Scientist: The target is a bacterial serine hydrolase family protein.

Target sequence: MAQIYVVHGYTASPDENWFPWIQEYADQQKASLKVLRLDPSPTPTLEVWKRQMDEQVDEIDENTIFIAHSLGCIATLHFLTKKLKTQKIKQVVLVAGFNGRLGRLDEVNPFIDACKIDFDLLKRQIAHRVVIYSAGDDRVLPKFSLEQARSLDAKAIEAQHQGHFIDSQGCTELVEVWQAILPHIIVE

Starting minibinder: VSFYTDDSPEGKAIFRAQAKAYIEEQLESHPQYDGIRDEVHPEEMSNEELRAMLRYIERQNAKAASQ

Computed backbone of the complex, before any changes:
């Protein structure tokens, strides 16, 4: 059975955006989904988030799926780089992610700079790699997410949403994430 | 704006020059883009990234016009 982890971004929490919605849809399929709680999200540090991810993520295996949003994407890739030396997972789905510093939001630069990602390892150890981005994303320009897709040789999906996938921009559901994971959670 | 679509090396170079010129002009002449100017370096972007940036500008310009 698939185990799904959702990794929120900067200033977020599990109770916001499309995270409650994807939890409900996973529950309807009787799939195990856990939205990680990463604190303090307005002043995040990689060391603290890495420890919290270690505490909340159980054993991973070839049926495990990670879904991440924004800053959570690079945090997830860092986490998986350390976890997947000898283990494989089913899928990673990266929503509005980036590989490095943005020209804005300097307060998260220390977090970003601390991340270490082995893209070659991740391409080998993750069976399905998906990037979802919005052409109208005003927080993380689309080029950053497409750059991350290129680095991972990932399938890039342009979503219908026109912003950064957050509540205040009308994103409380995200069908493209559900469609991406559904083939991998329907298992006999 | 219409961008060159020929798949030859020459056509790709024309597209990149056109896209770069357009993006730089838009970022320079529209205050709404002042906050992203330092993030956008067309010489470092793939053609797919350039096309996504063109769509971004189109959508933001349309949004501004509707307000």
């Amino acid at each position: 059975m698939a185990q799904i982890y959702v990794v929120h971004g900067y200033t977020a929490s599990p109770d916001e955006n499309w995270f409650p919605w994807i939890q409900e849809y996973a529950d309807q399929q009787k799939a195990s989904l856990k939205v990680l709680r990463l604190d303090p999200s307005p002043t995040p540090t990689l060391e603290v988030w890495k420890r919290q991810m270690d505490e909340q993520v159980d054993e991973i295996d070839e049926n495990t799926i990670f879904i991440a949003h924004s800053l959570g994407c690079i945090a997830t890739l860092h986490f998986l780089t350390k976890k997947l030396k000898t283990q494989k997972i089913k899928q990673v789905v990266l929503v509005a992610g980036f590989n490095g510093r943005l020209g804005r939001l300097d307060e998260v630069n220390p977090f970003i700079d601390a991340c270490k990602i082995d893209f070659d390892l991740l391409k080998r150890q993750i069976a399905h790699r998906v990037v979802i981005y919005s052409a109208g994303d005003d927080r993380v320009l689309p080029k950053f997410s497409l750059e991350q897709a290129r680095s991972l040789d990932a399938k890039a999906i342009e979503a219908q949403h026109q912003g950064h996938f957050i509540d205040s921009q009308g994103c409380t559901e995200l069908v493209e994430v559900w469609q991406a994971i559904l083939p991998h959670i329907i298992v006999e | 704006v219409s961008f060159y679509t020929d798949d030859s090396p020459e056509g790709k170079a024309i597209f990149r020059a056109q896209a770069k010129a357009y993006i730089e002009e838009q970022l320079e002449s529209h205050p709404q883009y002042d906050g992203i100017r330092d993030e956008v370096h067309p010489e470092e972007m793939s053609n797919e990234e350039l096309r996504a940036m063109l769509r971004y500008i189109e959508r933001q310009n349309a949004k501004a016009a509707s307000q």

All structures and binding effects here are computed rather than measured.

The first variant has E49→Y and A52→W in the binder's second helix. E49 rests against target K143 and L146 and forms a salt bridge with R150, while A52 grazes target P142 and L146. Is binding preserved?

Colleague: No, predicted binding falls sharply, and the binder cannot be placed reliably. Losing the charge pair or crowding in a tryptophan could each be responsible.

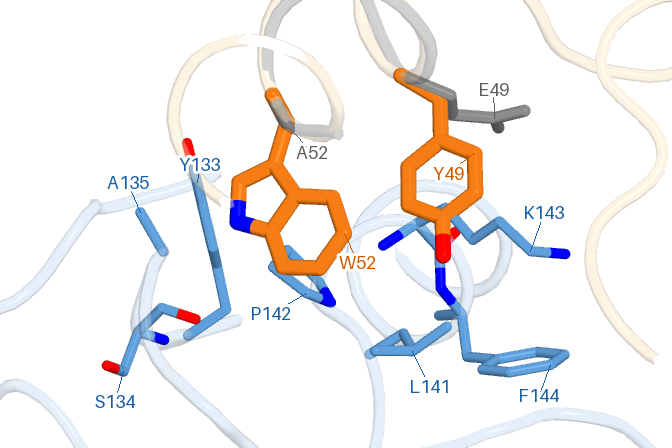
E49→Y and A52→W near target P142 and K143, with old side chains gray, new ones orange and target residues blue. Throughout, dashed lines are the polar contacts of just the one model drawn; some don't hold up in repeat predictions, and the text doesn't count them.

Scientist: In the binder's loop, G35 skims target R104. E39 touches target L102, G103, L141 and F144, hydrogen-bonds to the G103 and R104 backbones, pairs with R104's charge, and bonds to K143 through its own backbone. Would ordering G35→W with E39→Q give me a better binder?

Colleague: No, a worse one is predicted, with no dependable pose. Glutamine can still hydrogen-bond but has no charge, which may matter, though the tryptophan could also contribute.

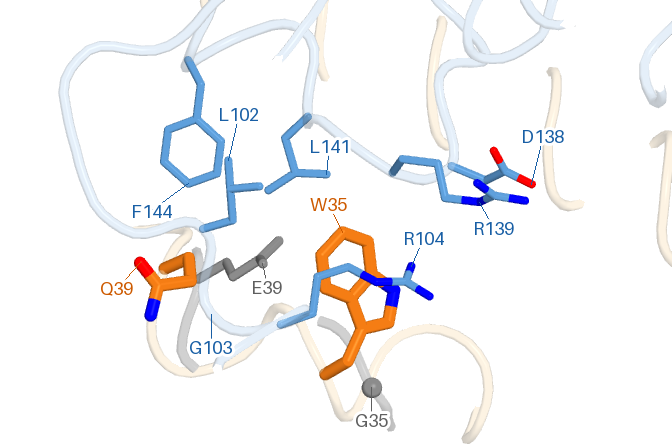
G35→W and E39→Q near target G103, R104 and L141.

Scientist: Binder loop residue S46 only just reaches target R150. Does S46→V make the binder stick better?

Colleague: Yes, it improves predicted binding. Valine settles against R150, probably giving the arginine's hydrocarbon stretch a nonpolar partner. This becomes the running best.

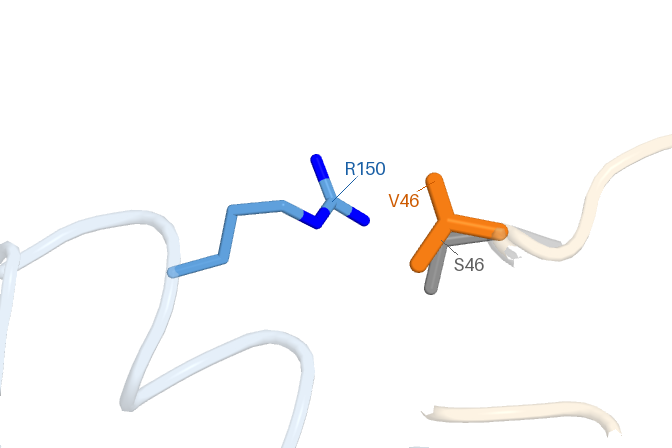
S46→V beside target R150.

Scientist: Should E39→D with V46→A be avoided? They shorten the binder side chain bonded to target G103 and R104 and the one lying against R150.

Colleague: Yes, modelled binding drops steeply, leaving no reliable pose. Aspartate keeps the charge but may not reach its partners, and alanine offers less surface. The two effects cannot be separated.

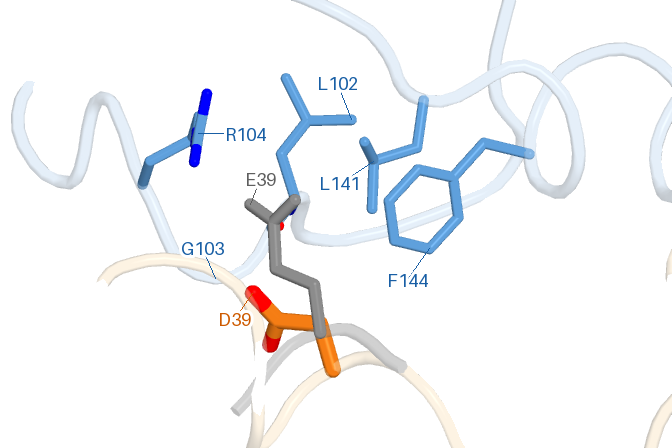
E39→D near target G103, R104 and F144.

Scientist: Next are A52→T and R55→D in the second helix. A52 lightly touches target A135, P142 and L146, while R55 hydrogen-bonds to target Y133 and pairs with E158. Is binding preserved?

Colleague: No, it is predicted to be greatly reduced. The binder sits elsewhere, with T52 against target P42 and D55 lacking a steady partner. Aspartate may be repelled by target E158, or threonine may fit the original site poorly.

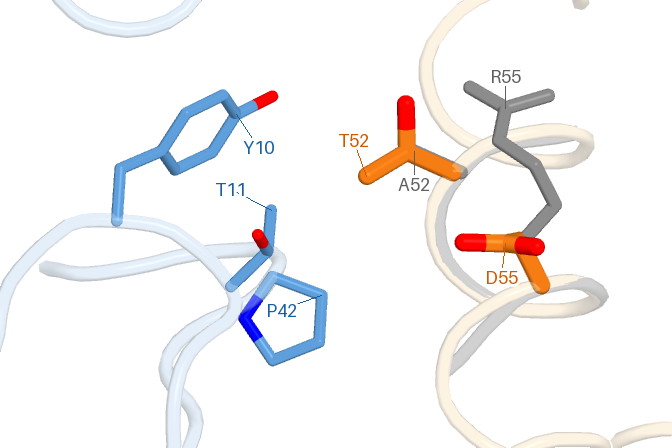
A52→T and R55→D with target Y10, T11 and P42.

Scientist: Binder E49 pairs with target R150, and Y56, further along the helix, covers target A135, G136, L141 and P142. Would ordering E49→R with Y56→F give me a better binder?

Colleague: No, a much worse one is expected, and its placement is uncertain. An arginine facing target K143 and R150 plausibly causes repulsion, though this pair does not isolate either mutation.

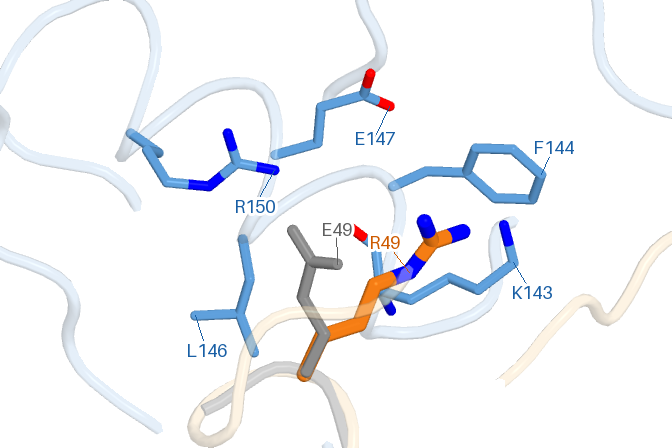
E49→R near target K143, L146 and R150.

Scientist: Does V40→E with R55→M help it stick? Binder loop residue V40 brushes target L141 and K143, and R55 holds target Y133 and E158.

Colleague: No, computed binding is far worse, with no trustworthy pose. Methionine cannot replace arginine's salt bridge, and glutamate may be unwelcome beside the target's nonpolar L141.

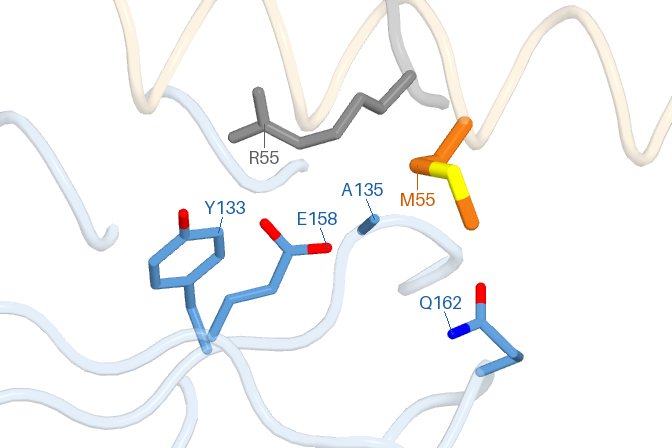
R55→M near target Y133 and E158.

Scientist: Should Y56→H with Q60→M be avoided? On the second helix, Y56 lies over target A135, G136, L141 and P142, while Q60 hardly reaches target G136.

Colleague: No, the pair boosts predicted binding and joins V46 in the running best. H56 hydrogen-bonds to the target's A135 backbone while still touching L141 and P142, and M60 rests on target D138. These gains apparently outweigh binder M53 losing contact with target L141.

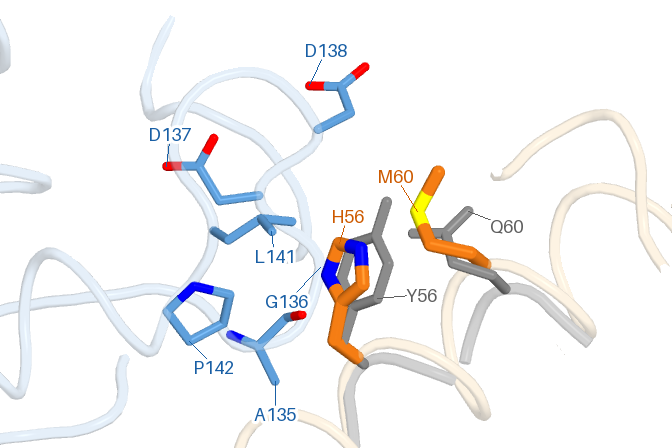
Y56→H and Q60→M near target A135, D138, L141 and P142.

Scientist: Is binding preserved with E49→Y alone? The binder's glutamate still touches target K143 and L146 and pairs with R150.

Colleague: No, predicted binding is much reduced, and no pose is convincing. This mutation is damaging even without A52→W, which suggests that an aromatic ring cannot stand in for the negative charge beside R150.

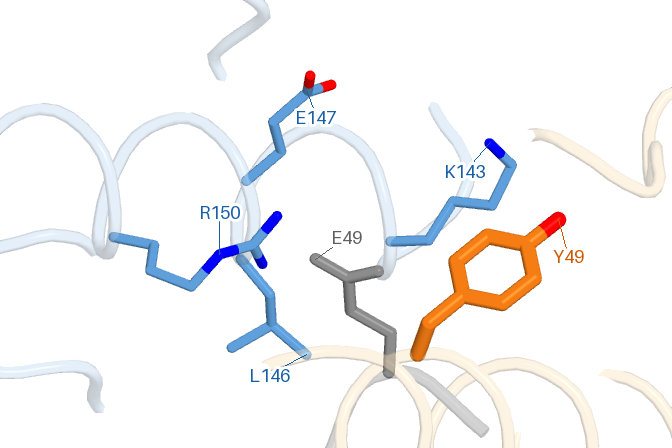
E49→Y near target K143, L146 and R150.

Scientist: In the same helix, E48 leans on target L146 and K63 grazes target Q162. Would ordering E48→I with K63→T give me a better binder?

Colleague: No, a far worse one in the predictions, with no settled pose. Those modest contacts don't explain it. Both new residues branch close to the backbone, which might destabilize the helix.

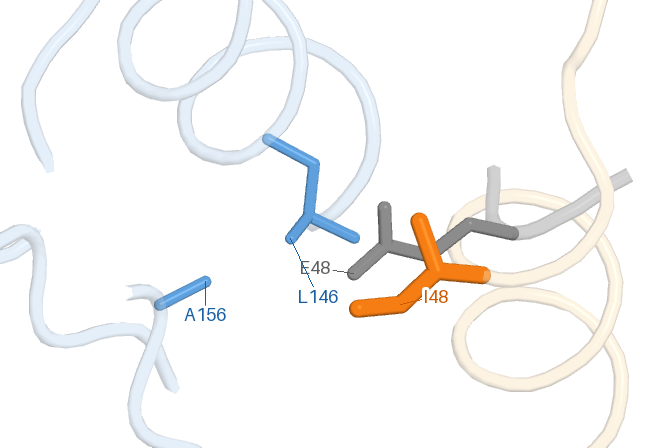
E48→I near target L146 and A156.

Scientist: Binder G35 skims target R104, while H56 bonds to target A135 and touches L141 and P142. Does G35→W with H56→Y improve binding?

Colleague: No, it makes modelled binding far worse. W35 lies against target R104 and L141, and Y56 spreads over target A135 to D137, L141 and P142 without histidine's hydrogen bond. Meanwhile, binder I36 loses target R104, and E39 loses its bonds to the G103 and R104 backbones. The tryptophan may be displacing the binder's loop.

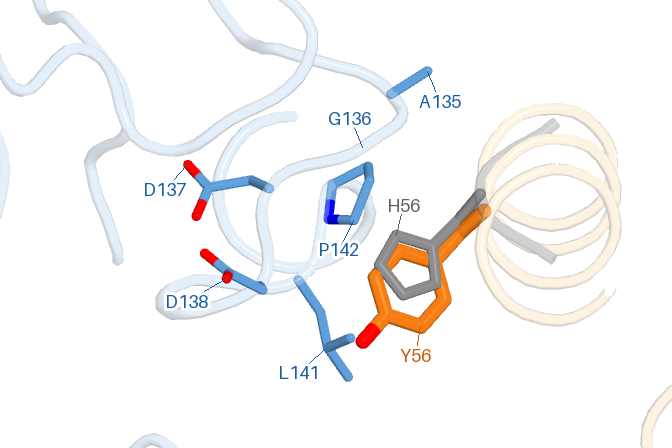
H56→Y near target A135, D137, L141 and P142.

Scientist: Should I36→E with R59→E be avoided? Binder loop residue I36 sits against target R104 and L141. Helical R59 touches target G136 and hydrogen-bonds to Q162.

Colleague: Yes, expected binding drops heavily, and the pose is unresolved. Possible causes are lost nonpolar contact with L141 and an added negative charge near the target's acidic D137 and D138.

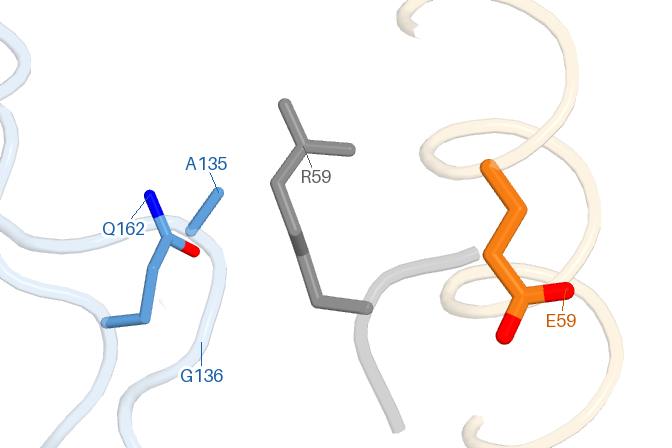
R59→E near target A135, G136 and Q162.

Scientist: Binder M60 rests on target D138. Is binding preserved in the M60→N variant?

Colleague: No, it is predicted to be reduced. Asparagine loses D138 and only brushes target G136, so methionine's longer reach seems useful in this design.

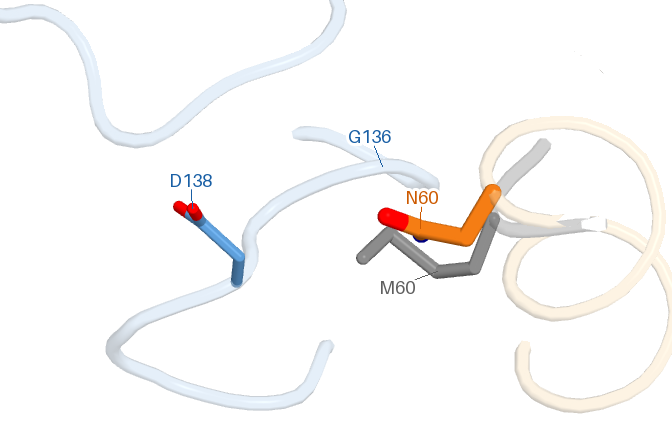
M60→N near target G136 and D138.

Scientist: Would ordering E24→R with G35→P give me a better binder? E24, in the first helix, has no steady target contact, and G35 only skims target R104.

Colleague: No, a worse one is predicted. R24 has no steady partner either, and P35 grazes target G103. Binder Q32, I36 and V40 gain contacts with target R104, G103 and K143, respectively, but E39 loses its salt bridge and its bonds to the G103 and R104 backbones. Proline may reshape the loop at E39's expense.

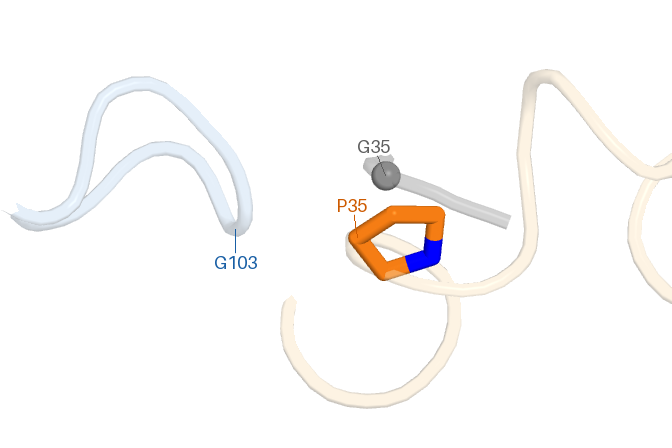
G35→P beside target G103.

Scientist: Does E39→L with H56→Y make it stick better? Binder E39 has that polar network around target G103 and R104, and H56 bonds to target A135.

Colleague: No, computed binding is much worse. The binder moves, putting L39 against target P40 and Y56 against target P42. Leucine cannot make glutamate's side-chain bonds, which probably helps dislodge it.

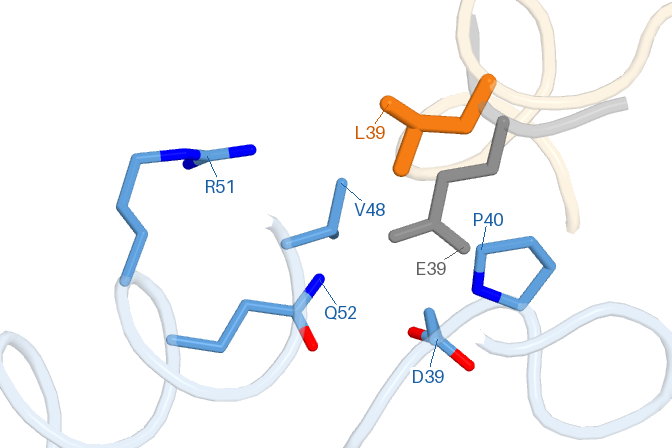
E39→L with target D39, P40 and R51.

Scientist: Should V46→M with H56→N be avoided? Binder V46 touches target R150, and H56 combines its bond to target A135 with contacts on L141 and P142.

Colleague: Yes, predicted binding drops sharply. M46 still touches R150, and N56 bonds to the target's A135 and D137 backbones and keeps P142. However, it loses L141, and binder E39 loses its bond to target G103. An extra hydrogen bond may not make up for losing a ring, although methionine could share the blame.

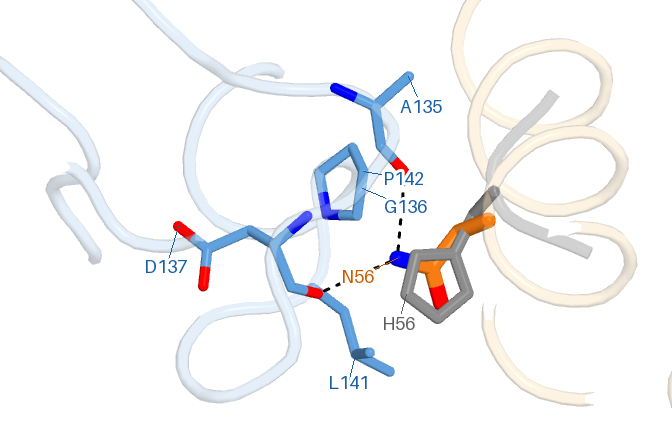
H56→N near target A135, D137, L141 and P142.

Scientist: Is binding preserved with H56→F and R59→Y? Binder H56 meets target A135, L141 and P142, while R59 touches target G136 and bonds to Q162.

Colleague: Preserved and improved in the predictions, making this the running best. F56 covers target A135 through D138, L141 and P142, and Y59 lies against G136 and Q162. Binder V40 also gains target K143, and M53 gains L141 and P142. Broader packing seems to outweigh the lost hydrogen bonds, though neither mutation can be credited alone.

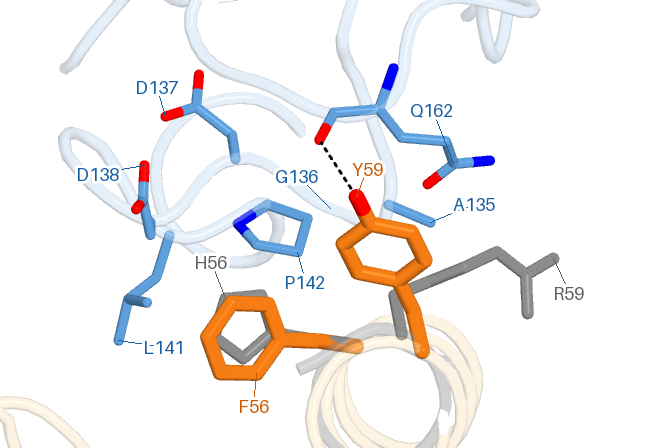
H56→F and R59→Y near target G136, L141, P142 and Q162.

Scientist: Would ordering E49→F with Y59→Q give me a better binder? E49 still meets target K143, L146 and R150, and Y59 touches target G136 and Q162.

Colleague: No, a far worse one is expected, without a reliable pose. Losing the salt bridge to R150 would fit the other E49 variants, and removing the tyrosine ring may add to the cost.

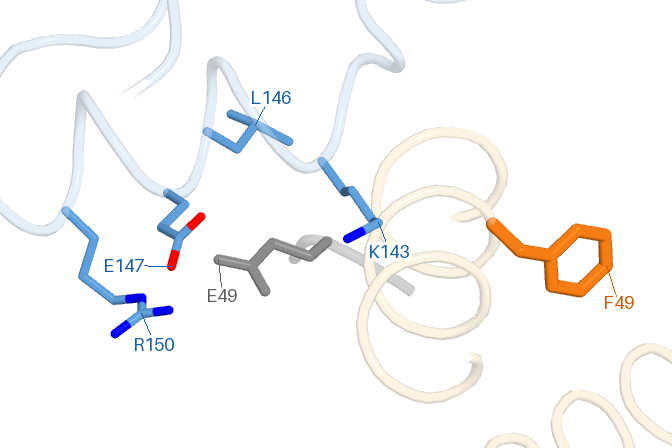
E49→F near target K143, L146 and R150.

Scientist: Which design is best overall?

Colleague: The one carrying S46→V, Y56→F, R59→Y and Q60→M. Its predicted binding is far better than the start's, and its interface is modelled with confidence.

Final sequence: VSFYTDDSPEGKAIFRAQAKAYIEEQLESHPQYDGIRDEVHPEEMVNEELRAMLRFIEYMNAKAASQ

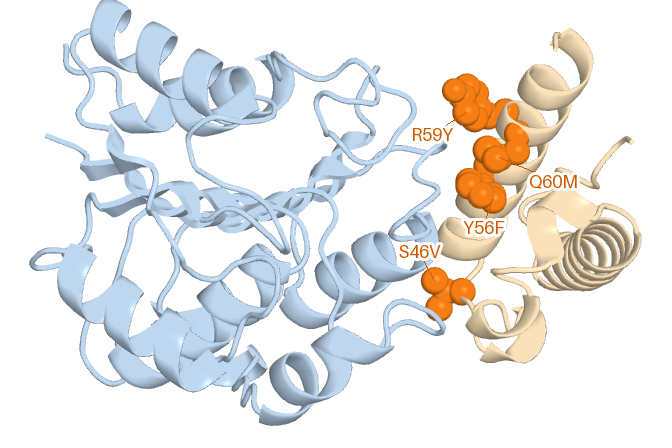
The final complex, with the target pale blue, the binder pale orange and side chains that differ from the start as orange spheres.

Scientist: What does this target want from a binder?

Colleague: The predictions favor matched charges around a well-packed center. Binder E39 reaches the charge and backbone of target R104, E49 pairs with target R150, and R55 meets target Y133 and E158. The case for E49 is clearest, since the others changed only alongside another mutation.

For packing, they favor binder valine at 46 against target R150, with nonpolar I36 and M53 around target L141. Phenylalanine at 56 and tyrosine at 59 do well together, covering target A135 to D138, L141, P142 and Q162. Methionine beats asparagine at binder position 60, although its contact with target D138 is not evident in the final model.

They disfavor removing or reversing those key charges, as well as variants that shorten binder E39, enlarge A52, or replace G35 with tryptophan or proline. New contacts do not rescue predicted binding in any variant where E39 loses its bond to the target's R104 backbone.